# Tuning a minibinder against a DUF5133 protein

A site made of both helices and extended chain poses two chemical problems. Exposed backbone needs hydrogen-bond partners in place of water, while nonpolar patches need side chains shaped to cover them. The target here, a DUF5133 domain-containing protein from *Streptomyces subrutilus*, presents both.

Target sequence: MLKPSPSVLRGLLSRYADARITLSREDTPANRLELDNVSFTLCVATATTNVRDALAAADTLLLPSAAPAPRVRAVKAVKGVKAVKTPTTA

Starting minibinder, 93 residues: SDEFKRIVELLVKWVERTPAGNELALIDEGMSEEDVEEFLRLLEEKMEEMEEKARRRGLVVAVRVVESEDGKSREFEIKVFKSEEEAERWLNQ

Every structure here is a model, and every verdict on binding is a prediction drawn from scoring the modeled interface.

Initially, the binder's first strand pairs with the target's N-terminus, its first helix lies against target F40, T41 and V44, and its second helix and second strand meet the target's C-terminal stretch. Each mutant is built from, and compared with, the working design, the best so far. Substitutions always refer to the binder, and target residues are marked as such.

## A25S, I27S and M47K

This mutant scores far below the working design. In the first strand, S25 loses alanine's backbone hydrogen bond to target S5 and its packing against V8, while S27 keeps its backbone bond to target K3 but stops covering S5. In the second helix, K47 gives up methionine's contacts with target V78 and V81. Trading three nonpolar side chains for polar ones probably leaves too little surface buried.

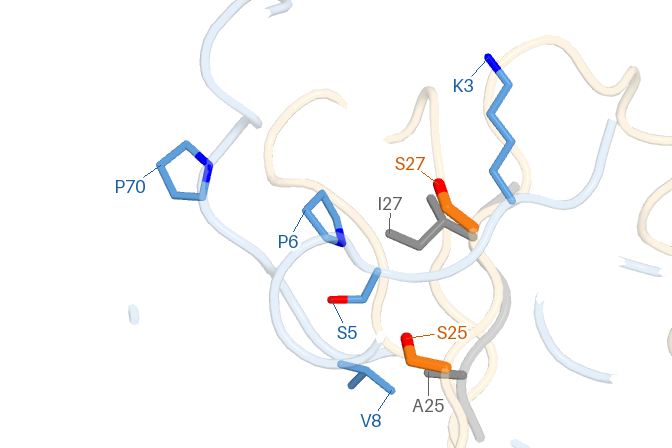
I27S and A25S near target K3, S5 and V8, with old side chains gray, new ones orange and target residues blue. In every panel, a dashed line is a polar contact in that particular model; the text goes by what most predictions agree on, which may be fewer bonds.

## F4W, A25F and E51D

The result falls far below the working design. No reliable bound arrangement emerges, so the new contacts are unknown. F4 had rested against target L2 and A25 against target V8, and larger rings may not fit there. E51 had only skimmed the target.

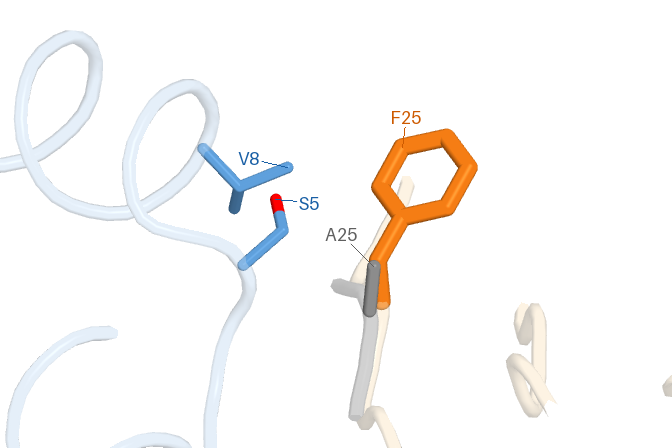
A25F beside target S5 and V8.

## P19K and E88L

Together these score below the working design. Loop residue P19 had lain against target N37. Lysine instead forms a salt bridge with target E34 but also approaches the positive target R15, and the binder moves. Repulsion may offset the new pairing. L88, in the third helix, makes no lasting contact.

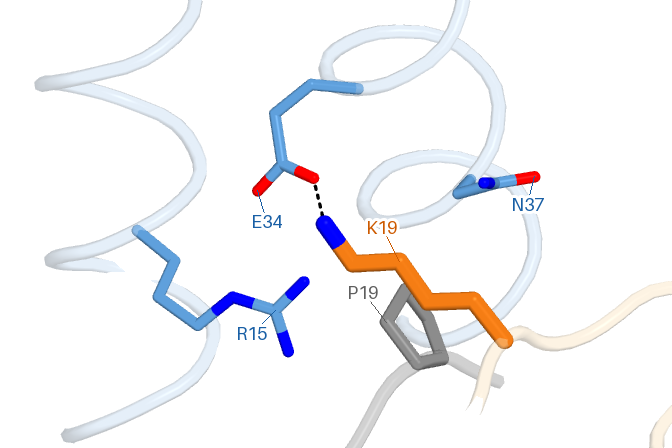
P19K with target R15, E34 and N37.

## W14S and E69D

This pair lands far below the working design. W14 in the first helix had covered target F40, T41 and V44 and hydrogen-bonded to T41, a patch serine can hardly reach. Loop residue D69 also loses a backbone bond to target R71. Removing the broad indole ring is the likelier cause, though neither change is tested alone.

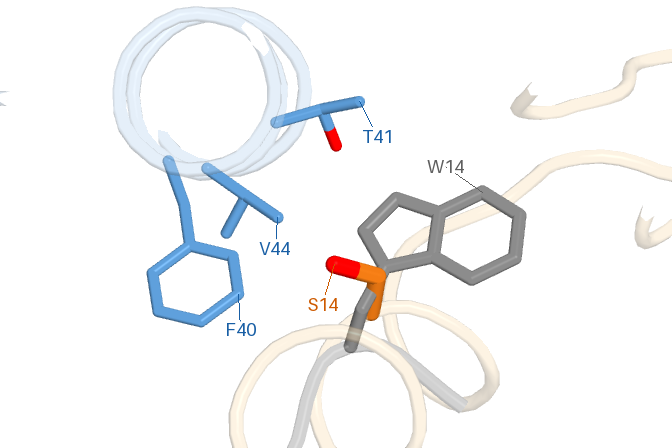
W14S facing target F40, T41 and V44.

## E29N and E44P

The mutant scores far below the working design, and no dependable complex is modeled. E29 had supplied a backbone bond to target M1 and a salt bridge to K3, which neutral asparagine cannot form. E44 had contacted target V78 and K79, and proline there may distort the second helix.

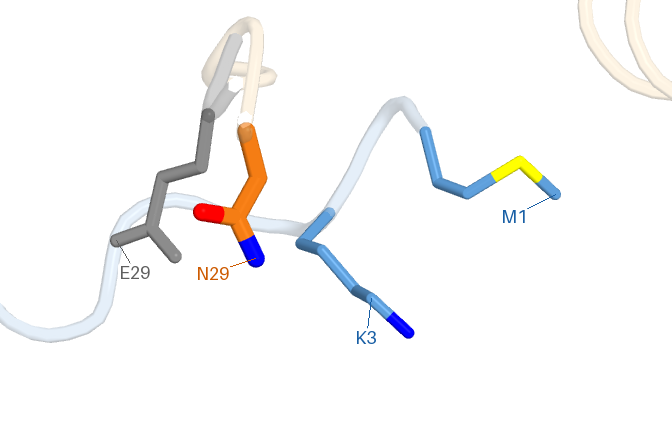
E29N next to target M1 and K3.

## F4Y and D28I

These substitutions score below the working design. Y4 preserves contact with target L2, and I28 in the first strand adds another. However, the binder settles differently: its F76 leaves target L2, A25 leaves target V8, and E29 stops packing against target K3. A local gain can apparently cost established contacts nearby.

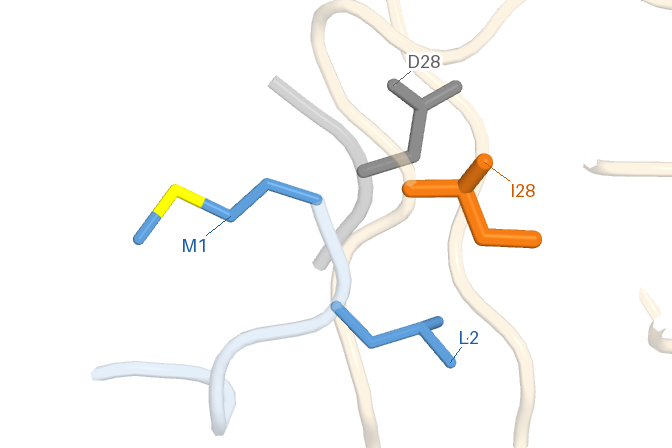
D28I alongside target M1 and L2.

## I27L, R64H and L91V

The trio comes in below the working design. L27 retains the backbone bond to target K3 but loses packing against S5, suggesting that shape matters even between isomers. H64 in the second strand and V91 in the third helix also surrender contacts with target V84, so the cause remains uncertain.

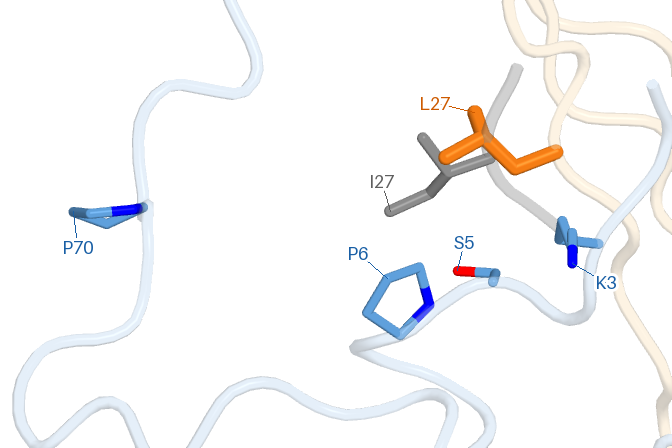
I27L near target K3, S5 and P6.

## R17Q, E44N and E67K

This combination scores below the working design. Q17 still meets target F40 but lacks arginine's hydrogen bond to the D36 backbone. N44 loses hold of target V78 and K79. K67, in the second strand, leaves target A74 and brings positive charge toward target R73 and K76, probably a poor match.

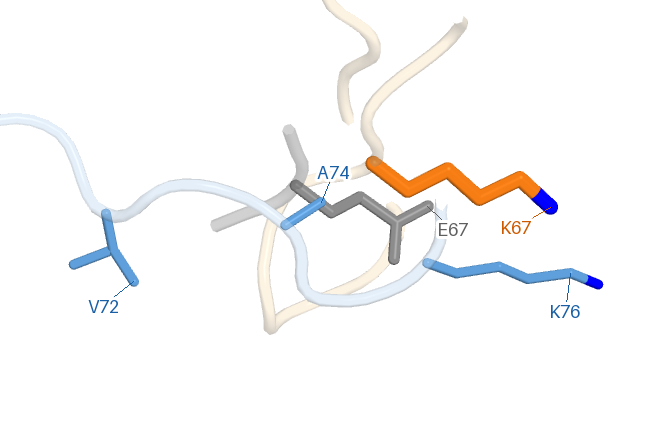
E67K among target V72, A74 and K76.

## T18V and M47L

This mutant scores above the working design and replaces it, so both substitutions carry forward. Loop residue V18 only grazes target T41, as threonine did. L47 merely brushes target G80 and V81, whereas methionine lay firmly against V78 and V81. The contacts do not explain the gain.

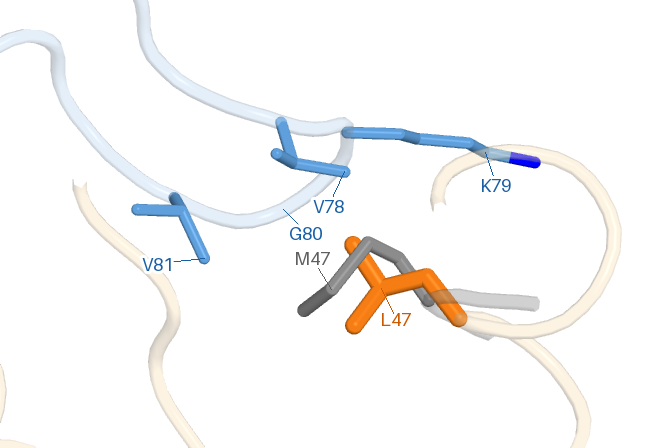
M47L near target V78, G80 and V81.

## L10F, E23R and E29K

The score drops far below that of the new working design. F10 in the first helix keeps target V44 and adds A47, but the binder is displaced. In the first strand, R23 comes close to target R71, and K29, though still bonded to the target M1 backbone, sits in the neighborhood of K3. Reversing two charges against basic surroundings plausibly outweighs the added packing.

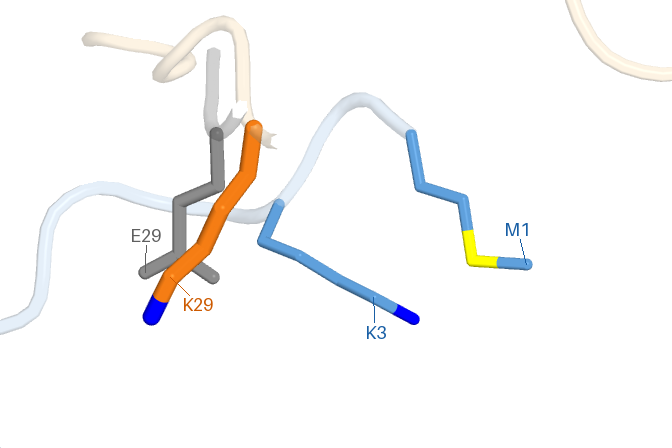
E29K beside target M1 and K3.

## A25L, V63R and V66F

These score far below the working design. L25 keeps both the backbone bond to target S5 and contact with V8, and adds packing against S5. In the second strand, R63 reaches target G80, and F66 exchanges target R73 for A74. The binder repositions, perhaps to accommodate the bulk, so more contact need not mean a better fit.

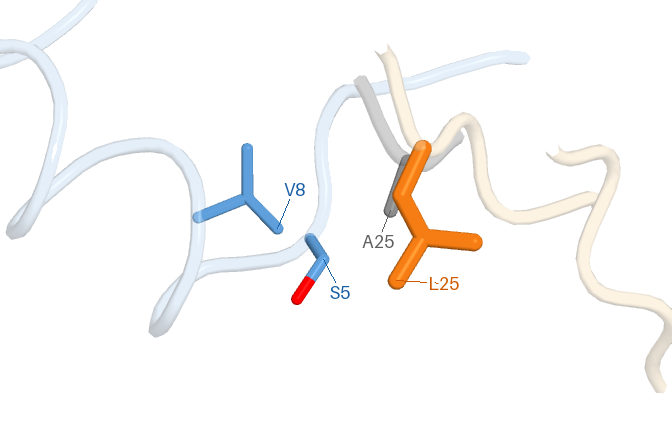
A25L against target S5 and V8.

## F4E, V18A and L40V

This mutant scores below the working design. E4 abandons target L2, as one might expect when a carboxylate replaces a ring beside leucine, and the binder's placement changes. A18 loses a faint contact with target T41, while V40 in the second helix stays marginal to target V78. Uncovering target L2 is the most evident cost.

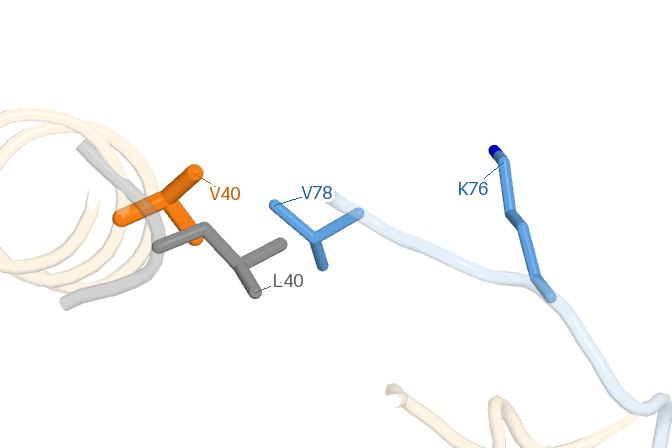
L40V near target K76 and V78.

## F39Y, L43M and E48R

The mutant scores about level with the working design, which is retained. All three positions lie in the second helix. Y39 meets target L2 as phenylalanine did, so the hydroxyl seems tolerated. Positions 43 and 48 make no persistent target contact before or after.

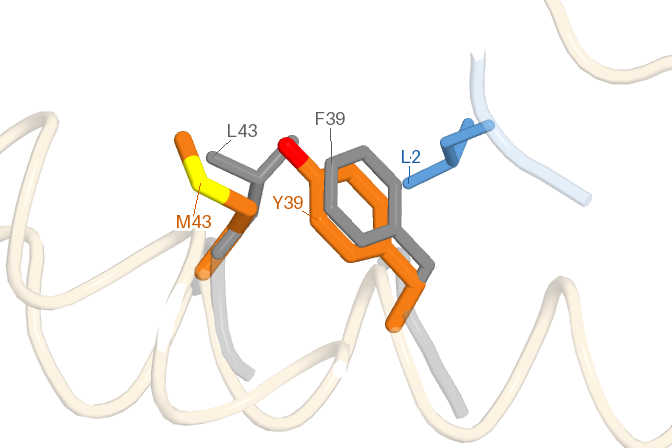
F39Y and L43M with target L2.

## I27F and V66R

This pair ends up far below the working design. Like serine and leucine, F27 keeps the backbone bond to target K3 but loses packing against S5. R66 trades target R73 for V75 and adds positive charge near an already basic stretch. Either could contribute.

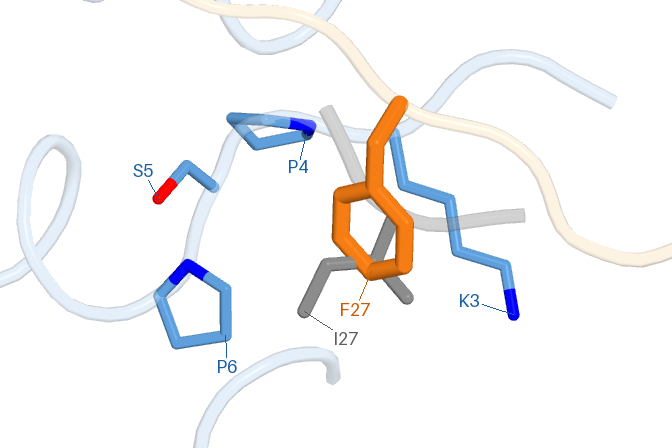
I27F near target K3, P4 and S5.

## K13A, I27V and L40E

This mutant scores above the working design, and all three substitutions are kept. V27 preserves both the backbone bond to target K3 and packing against S5. Like isoleucine, valine branches at its beta carbon, which suits strands. A13 only skims target F40, as lysine did, and E40 has no lasting contact. The binder adjusts its position and its L91 releases target K82. No new contact explains the gain, although a more negative charge may complement the target's basic tail.

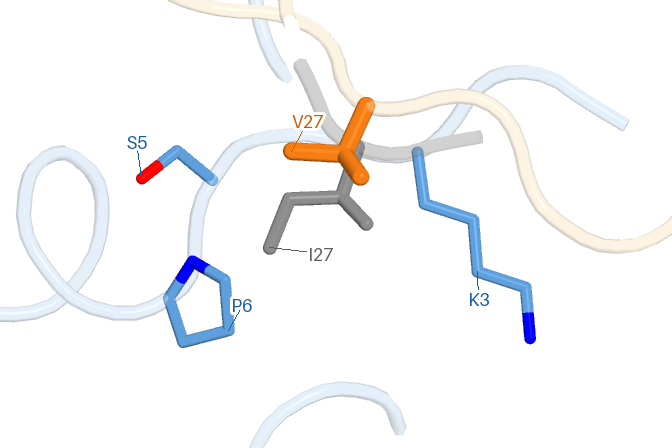
I27V with target K3, S5 and P6.

## L10F, E69Y and E84I

These substitutions score below the working design. F10 and Y69 simply maintain their predecessors' contacts with target A47 and V72, while I84 in the third helix loses target A83. Removing two glutamates may also weaken attraction to the basic tail.

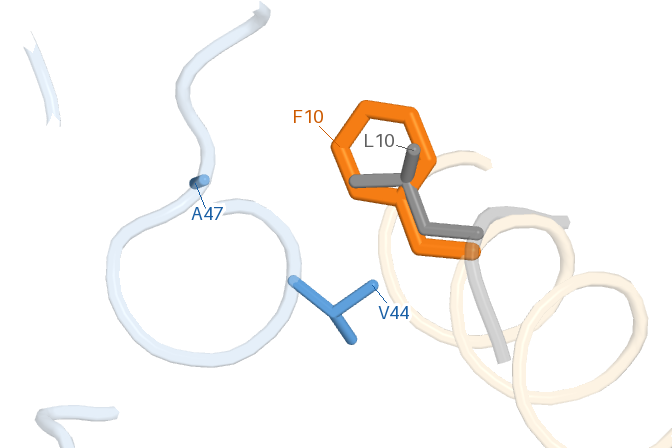
L10F near target V44 and A47.

## The resulting design

The best design carries K13A, T18V, I27V, L40E and M47L. It scores far above the starting minibinder, and its interface is predicted with confidence.

Final sequence: SDEFKRIVELLVAWVERVPAGNELALVDEGMSEEDVEEFERLLEEKLEEMEEKARRRGLVVAVRVVESEDGKSREFEIKVFKSEEEAERWLNQ

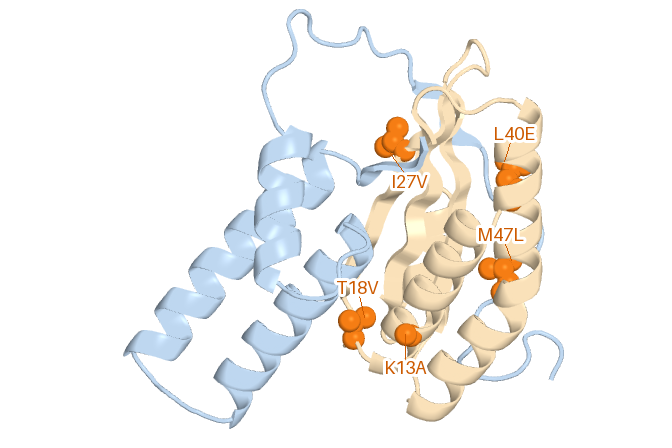
The final complex, with the target pale blue, the binder pale orange and the side chains that differ from the start as orange spheres.

## What this target wants

Because every mutant combines substitutions, preferences at single positions are inferences. The predictions favor a binder strand whose positions 25, 27 and 29 pair with the backbone of target S5, K3 and M1. Alanine suits 25, beta-branched valine or isoleucine suits 27, and glutamate at 29 can form a salt bridge with target K3.

They also favor nonpolar cover for target L2 from binder F4, I7, M31, F39 and F76, with tyrosine tolerated at 39. Target F40, T41, V44 and A45 call for the broad ring of binder W14, supported by L24 and R17. Along the basic tail, binder E67 supplies a backbone bond to target A74 and a salt bridge to K76.

The models discourage bulky residues at 25, rings at 27, a small polar residue at 14, charge at 4, proline within the second helix, and new positive charges close to the target's lysines and arginines.